# Changing a minibinder against a SnoaL-like protein

The target is a SnoaL-like domain-containing protein from Actinomycetes.

Target sequence: MTAPARTDAPLGTAGPARPASWQVQAEVQDFYARQMRLLDEGRAEEWAETFTEDGVFAQNVKPEPWRGRAEIAARMRVGLDRLAARPVTRRHWLGMLIVDEGEEPGTWRCRFYALVFEVPDGGDPRPHLSAPGEDLLVRGEDGRLRIRHRLVEHDGAV

Starting binder: DLEDVDFDALKDEDNFEEFLEYFFDVLLKEFGDEEEAQKEIDFLKKKGGYRNLRYYFYINSDFFSEDSQSEIVKFIKRR

Co-folded model of the target and the binder:
């Protein structure tokens, strides 16, 4: 199934939020920790597996969303390969999680702050980017969480 | 490098348009796809014009070769 036929409008917060159980909140925290490790280790294809097959990754610094796991993987692979050629380390941190029940059973809306640090070889840690984000998470038939829709809005973009 | 670039030189509409014409050729070389290159140019025109260029290059530079990055810096510095 392709991405929704409707617009790619940001995930809203309309209506009263219903917090997820503490067990789901802990599961989401663990999911993000593992996902960010995949990204930091340059494992683009495994990182893309954390999206559904029809997953969407939108950023306010790209002309269009990346649509589908294959495109998400391919595009992230380009960036990670070029990063690997530079003498720096990056660490992605997703935190300040607000995990609410989604509109459908087995779905959740998670809001987060993304912080990324860079450490040049032999240098000091420095901030690289700061961005709020929101995910629509779904539980697949295999019991695993995956991202169906991610929106990240970079604080530096005008 | 891109940190030293003064993007205010592109505040002038003629300079900005000239940069976009140049940058389209860079994108075409990098993407190998005219439609993809045009989408990027259209995006830059919509997102506040020259005011987004600094952050656009700051965050997206990893998607361009070092040669392309160097040429972009030289082009802007000549303004």
């Amino acid at each position: 199934m392709t991405a929704p036929a409707r617009t790619d409008a940001p995930l809203g917060t309309a209506g009263p939020a219903r917090p997820a159980s503490w067990q789901v909140q802990a599961e989401v925290q663990d999911f993000y920790a593992r996902q960010m490790r995949l990204l930091d280790e340059g494992r683009a294809e495994e990182w893309a597996e954390t999206f559904t097959e029809d997953g969407v990754f939108a950023q306010n610094v790209k002309p269009e969303p990346w649509r589908g796991r294959a495109e998400i993987a391919a595009r992230m692979r380009v960036g990670l390969d070029r990063l690997a050629a530079r003498p720096v380390t990056r660490r992605h941190w997703l935190g300040m999680l607000i995990v609410d029940e989604g509109e459908e059973p087995g779905t959740w809306r998670c809001r987060f702050y993304a912080l990324v640090f860079e450490v040049p070889d032999g240098g000091d840690p420095r901030p690289h980017l700061s961005a709020p984000g929101e995910d629509l998470l779904v539980r697949g038939e295999d019991g695993r969480l995956r991202i169906r829709h991610r929106l990240v809005e970079h604080d530096g973009a005008v | 490098d891109l940190e030293d670039v003064d993007f205010d030189a592109l505040k002038d509409e003629d300079n900005f348009e000239e940069f976009l014409e140049y940058f389209f050729d860079v994108l075409l070389k990098e993407f190998g796809d005219e439609e993809e290159a045009q989408k990027e140019i259209d995006f830059l025109k919509k997102k506040g014009g020259y005011r987004n260029l600094r952050y656009y290059f700051y965050i997206n530079s990893d998607f361009f070769s070092e040669d392309s990055q160097s040429e972009i810096v030289k082009f802007i510095k000549r303004r």

All structures and binding changes here are computed predictions, not laboratory measurements.

## 1. E30A/K39F

The starting binder is our first template, the design on which changes are made. Its Glu30 in helix 2 and Lys39 in helix 3 form salt bridges with target Arg82 and Glu64, respectively.

Computed binding goes down. Both bridges disappear, and the binder shifts, with Phe39 against target Lys62, Pro63 and Arg75. The new packing apparently fails to make up for the lost contacts.

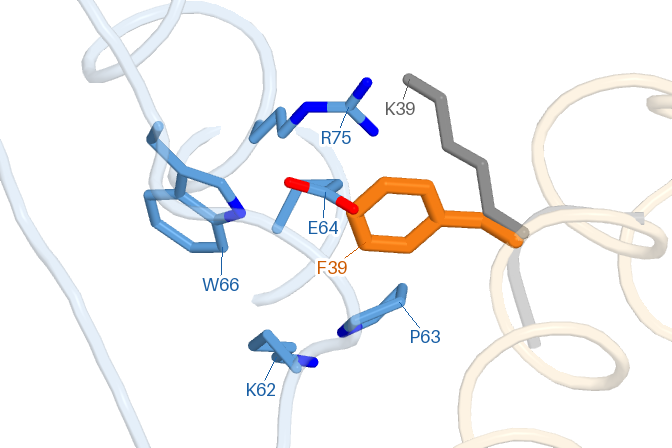
K39F near target Pro63, Glu64 and Arg75, with the old binder overlaid on the new pose (old side chain gray, new orange, target residues blue). Only one of the repeated predictions is pictured each time, with dashes for its possible hydrogen bonds; only those that persist from model to model count as bonds in the text.

## 2. F43Y/Y58W

Phe43 in helix 3 lies against the target's Val61–Pro63 loop, while Tyr58 in helix 4 packs and hydrogen-bonds with target His128.

Predicted affinity falls. Tyr43 keeps the packing and adds a hydrogen bond to the backbone of target Asn60. Trp58 still bonds to the His128 backbone but loses the side-chain hydrogen bond, a possible cost.

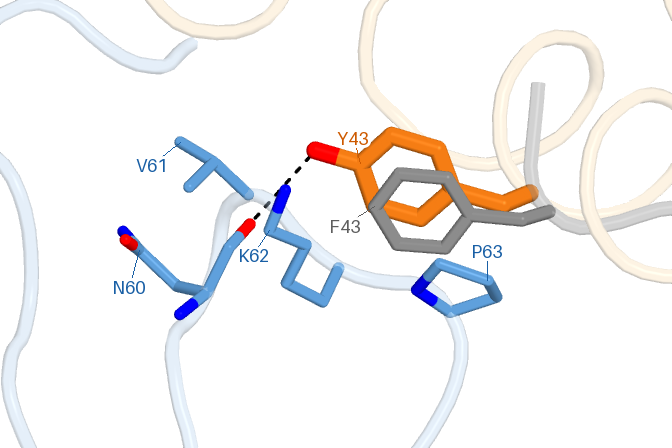
F43Y beside target Asn60, Val61, Lys62 and Pro63.

## 3. N60E/F63V

In helix 4, the binder's Asn60 hydrogen-bonds to target Lys62 and the Val61 backbone. Phe63 rests on target Trp66 and Gly79, with a backbone hydrogen bond to Arg82.

The pair is predicted to be damaging. Glu60 forms a salt bridge with Lys62 but gives up the Val61 bond, and Val63 keeps only its backbone contact. The Val61 bond may matter, since glutamate cannot donate a hydrogen bond as asparagine can.

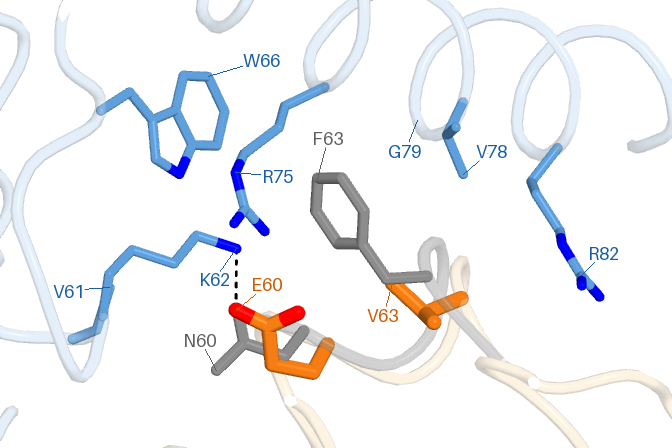
N60E and F63V with target Val61, Lys62, Trp66 and Arg82.

## 4. K39A/Y55S/Y56I/I59W

Lys39 pairs with target Glu64. In helix 4, Tyr55 covers target Val61, His154, Gly156 and Ala157 and hydrogen-bonds to His154. Tyr56 grazes Val61, and Ile59 sits against Val61, Leu129 and His154.

Predicted affinity falls sharply, and the binder cannot be placed reliably. Tryptophan may crowd the patch around Val61 while serine leaves it uncovered, but the changes cannot be separated.

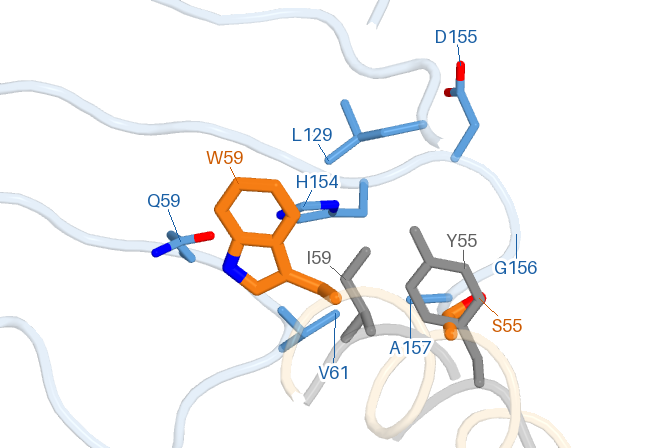
Y55S and I59W with target Val61, Leu129 and His154.

## 5. I59N/F63E

Ile59 supplies nonpolar contact with target Val61, Leu129 and His154, and Phe63 with target Trp66 and Gly79.

Computed binding goes down steeply, leaving no trustworthy pose. One plausible cause is the cost of burying polar Asn59 against valine and leucine, though Glu63 could contribute.

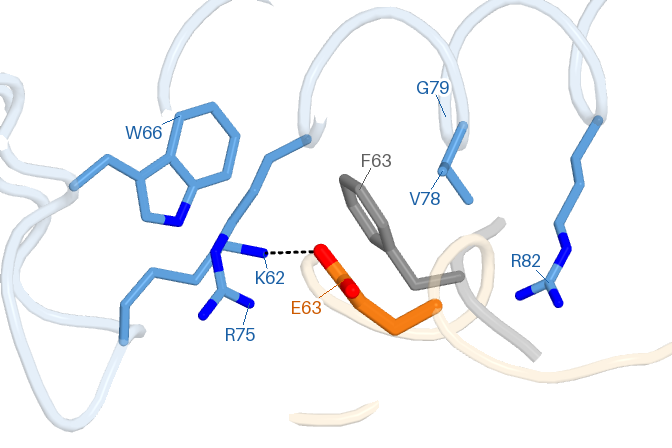
F63E near target Lys62, Trp66, Gly79 and Arg82.

## 6. Y56F/F64T

Tyr56 only brushes target Val61. Phe64, in the loop after helix 4, makes a backbone hydrogen bond to target Arg82.

This candidate's predicted affinity is lower. Phe56 has no stable contact, and Thr64 hardly reaches Arg82. The binder's Tyr55 and Tyr58 also lose their hydrogen bonds to target His154 and His128, so the changes may subtly alter how helix 4 sits.

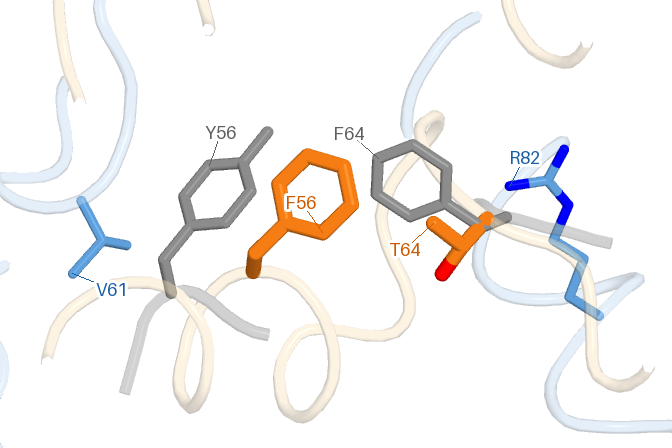
Y56F and F64T with target Val61 and Arg82.

## 7. E36W/N52I

Glu36 in helix 3 forms a salt bridge with target Arg75. Asn52 in helix 4 touches target Val158 and hydrogen-bonds to its backbone.

Together these are predicted to be severely damaging, and no dependable pose emerges. Bulky tryptophan may fit poorly among the charges near Arg75, or β-branched isoleucine may suit position 52 badly.

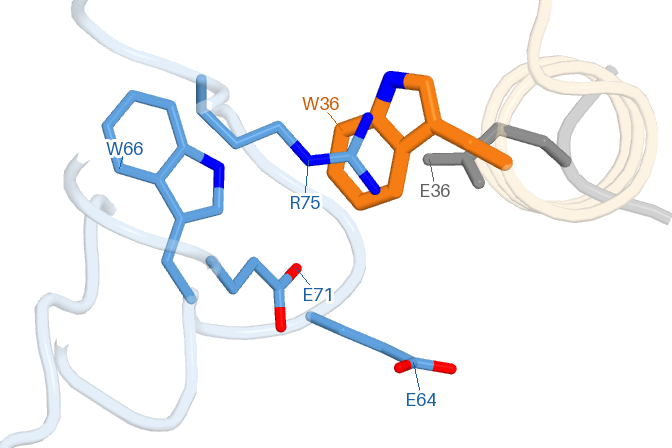
E36W near target Glu64, Trp66, Glu71 and Arg75.

## 8. Y55T/F63L

Tyr55 spans target Val61, His154, Gly156 and Ala157, while Phe63 leans on target Trp66 and Gly79.

The changes are predicted to be tolerated, and the template stays. Thr55 packs against Gly156 and Ala157 and hydrogen-bonds to the Gly156 backbone. Leu63 retains just the backbone bond to target Arg82. Neither ring seems essential.

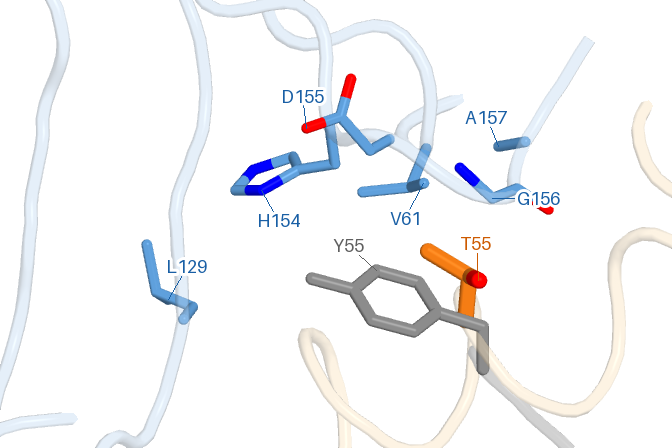
Y55T beside target Val61, His154, Gly156 and Ala157.

## 9. Y55V/I59V

Tyr55 and Ile59, a helical turn apart, both touch target Val61 and His154. Ile59 also reaches target Leu129.

Predicted affinity rises, and this candidate becomes the template. Val55 covers Val61, Gly156 and Ala157, and Val59 covers Val61 and His154. Despite losing the tyrosine's hydrogen bond, the compact nonpolar pair may let helix 4 settle more comfortably against the target.

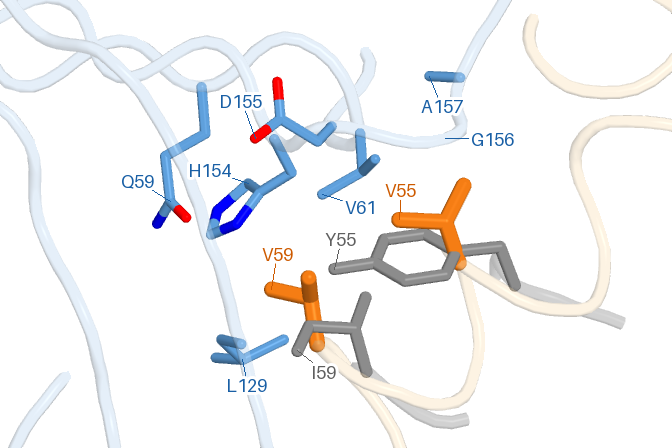
Y55V and I59V against target Val61, His154, Gly156 and Ala157.

## 10. E3P/F63N

In the new template, Glu3 of the N-terminal loop lies near the like-charged target Glu118. Phe63 contacts target Trp66, Val78 and Gly79.

Computed binding is about level, so neither change is kept. Pro3 makes no lasting contact, and Asn63 keeps only the backbone bond to target Arg82. Relief of repulsion might offset lost packing, or both may matter little.

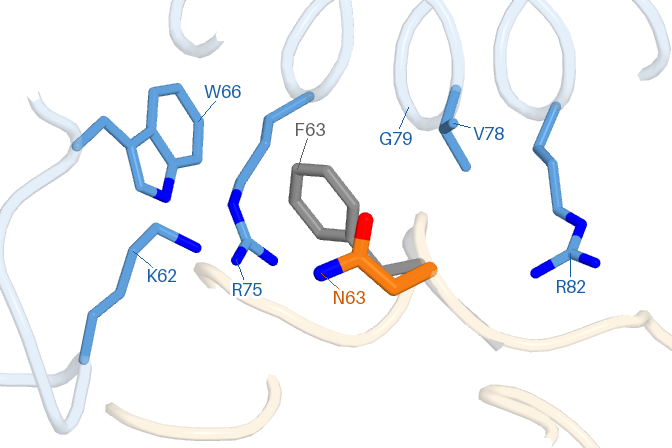
F63N near target Trp66, Val78, Gly79 and Arg82.

## 11. R51P/Y56Q

Both positions lie in helix 4, where Arg51 rests against target Val158 and Tyr56 skims target Val61.

Predicted affinity is much lower. Pro51 scarcely meets Val158, and Gln56 remains marginal. Such small contact changes hardly explain the drop. Proline may distort the helix, or Tyr56 may support the binder's own fold.

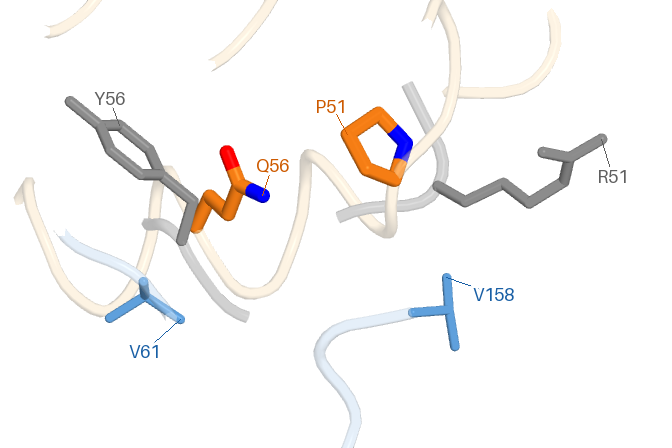
R51P and Y56Q with target Val158 and Val61.

## 12. V55I/F64S

Val55 sits on target Val61, Gly156 and Ala157, and Phe64 now only grazes target Arg82.

Here computed binding goes down. Ile55 gains target His154 but leaves Gly156, Ser64 stays peripheral, and the binder's Phe63 loses its packing on target Trp66 and Gly79. Isoleucine may fit less neatly than valine, or the ring at 64 may help organize the end of the helix.

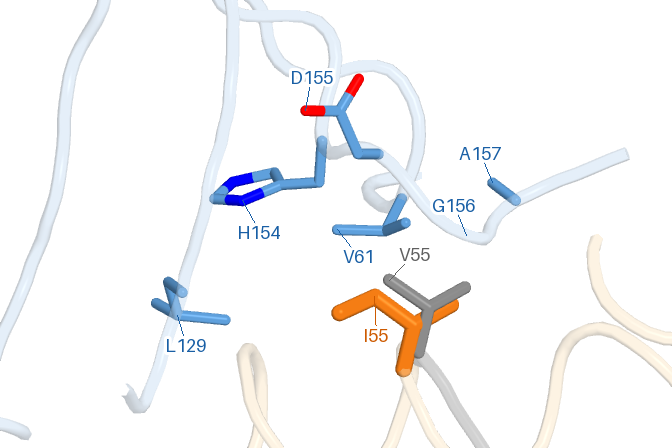
V55I beside target Val61, His154, Gly156 and Ala157.

## 13. V59Q/D62E/F63A/S65E

Val59 touches target Val61 and His154, and Asp62 forms salt bridges with target Arg86 and Arg90. Phe63 packs against target Trp66, Val78 and Gly79, while Ser65 lightly touches Arg82.

Predicted affinity falls. Gln59 leaves Val61, reaching target Leu129 and the His128 backbone. Glu62 keeps the bridges but approaches target Glu118, Ala63 loses the ring's packing, and Glu65 adds little. Polarity at 59 and repulsion at 62 are both plausible costs.

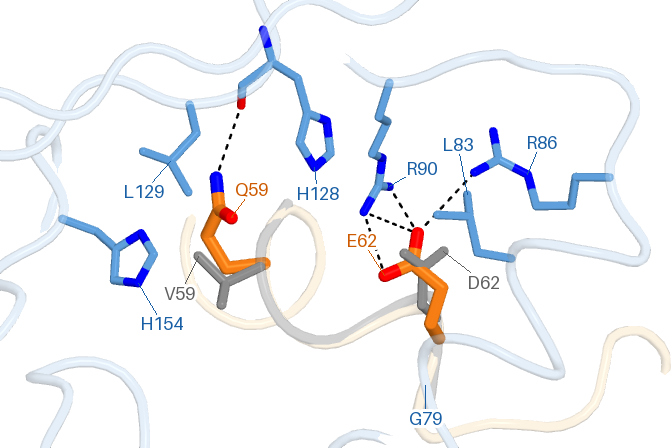
V59Q and D62E with target Arg86, Arg90, His128, Leu129 and His154.

## 14. D12V/E30D/N52F/Y58R

Asp12, in a loop, has no regular target partner, while Glu30 pairs with target Arg82. Asn52 touches target Ala157 and bonds to the Val158 backbone. Tyr58 makes a backbone hydrogen bond to target His128.

The set is predicted to be advantageous, and all four changes enter the template. Phe52 packs against target Val61 and Ala157, while Arg58 keeps the backbone bond and lies along His128 and Leu129. Val12 and Asp30 make no persistent contact. Broader packing by helix 4 is the likeliest explanation, though no change is tested alone.

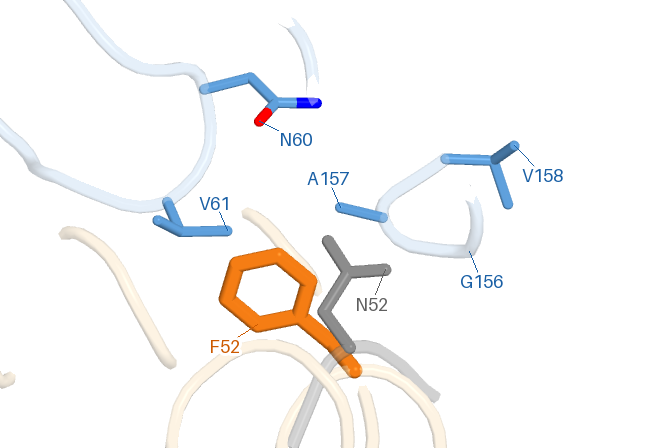
N52F near target Val61, Ala157 and Val158.

## 15. F43M/F63M

Phe43 covers the target's Val61–Pro63 loop, and Phe63 meets target Trp66 and Gly79.

Predicted affinity is essentially unchanged, and the template is retained. Met43 reproduces the loop contacts, suggesting that a flexible nonpolar chain can replace the ring. Met63 holds only the backbone bond to target Arg82.

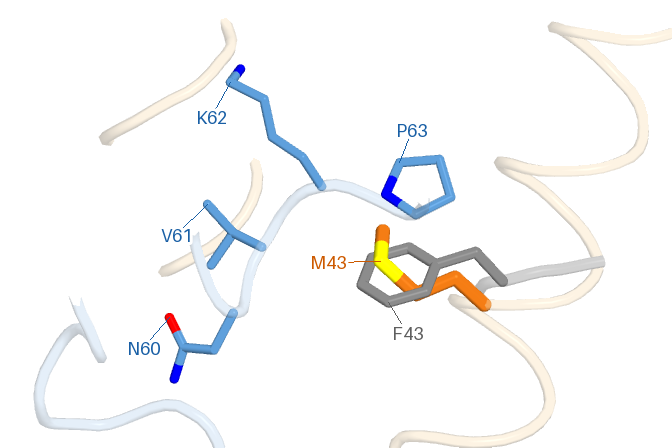
F43M against target Val61, Lys62 and Pro63.

## 16. D1S/F63D

The binder's Asp1 forms a salt bridge with target Arg86. Phe63 packs against target Trp66 and Gly79 and bonds through its backbone to Arg82.

Computed binding goes up, making this the template. Ser1 has no steady partner, while Asp63 trades the old contacts for a salt bridge with target Lys62. The binder's Lys47 also gains a hydrogen bond to the backbone of target Asn60. These polar links probably help, although Ser1 may play a part.

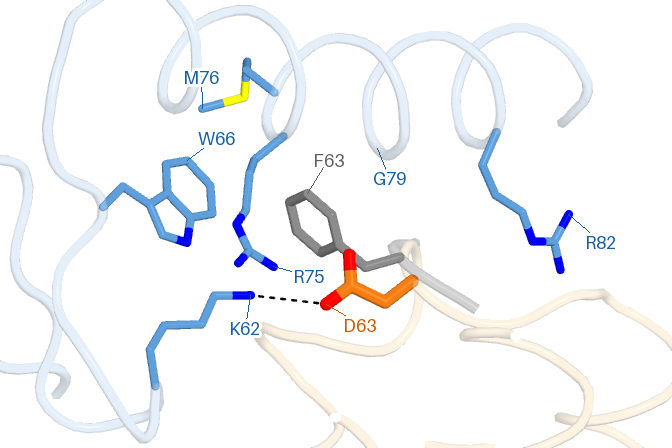
F63D with target Lys62, Trp66, Gly79 and Arg82.

## 17. L28V/D33S

Neither Leu28 in helix 2 nor Asp33 in the following loop contacts the target consistently.

The pair is predicted to be tolerated, without a gain, and is not kept. Val28 and Ser33 also stay off the interface, which probably explains the lack of effect.

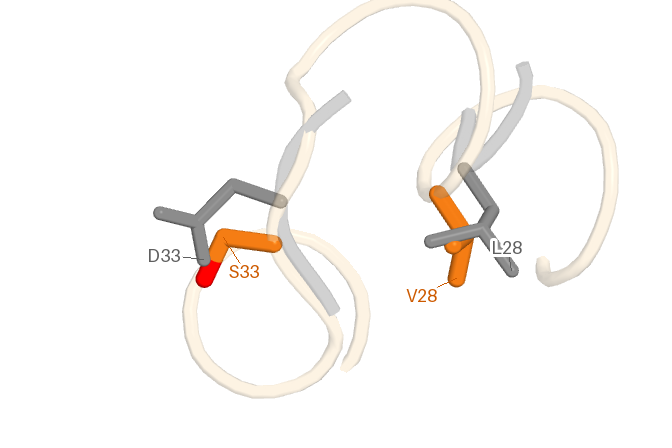
L28V and D33S, with no target residue near enough to draw.

## What this target wants

The best design is candidate 16, carrying D1S/D12V/E30D/N52F/Y55V/Y58R/I59V/F63D. Its predicted affinity is much higher than the starting binder's, and its interface is modelled with confidence.

Final binder: SLEDVDFDALKVEDNFEEFLEYFFDVLLKDFGDEEEAQKEIDFLKKKGGYRFLRVYFRVNSDDFSEDSQSEIVKFIKRR

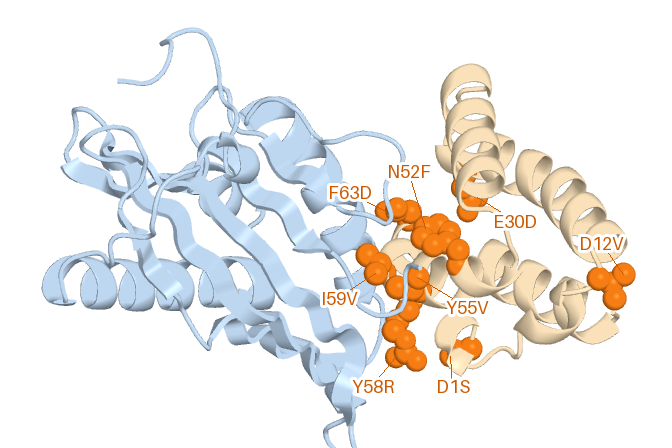
The final complex, with the target pale blue, the binder pale orange and side chains that differ from the start as orange spheres.

The predictions favor nonpolar coverage of target Val61 and its neighbors: valines at binder positions 55 and 59, phenylalanine at 52, and phenylalanine or methionine at 43. Arginine at 58 adds packing along target His128 and Leu129.

Around that patch they favor matched polar groups. Binder Asn60 hydrogen-bonds to the target's Val61 backbone and Lys62. Binder Asp62 pairs with target Arg86 and Arg90, and binder Lys39 with target Glu64. Position 63 accepts varied side chains, with aspartate reaching target Lys62 in the best design.

The changes to avoid are bulky or polar residues at 59, proline at 51, tryptophan at 36, and replacement of the binder's Tyr56 or Phe64. Each appears only alongside other changes, so these preferences are inferences from combinations.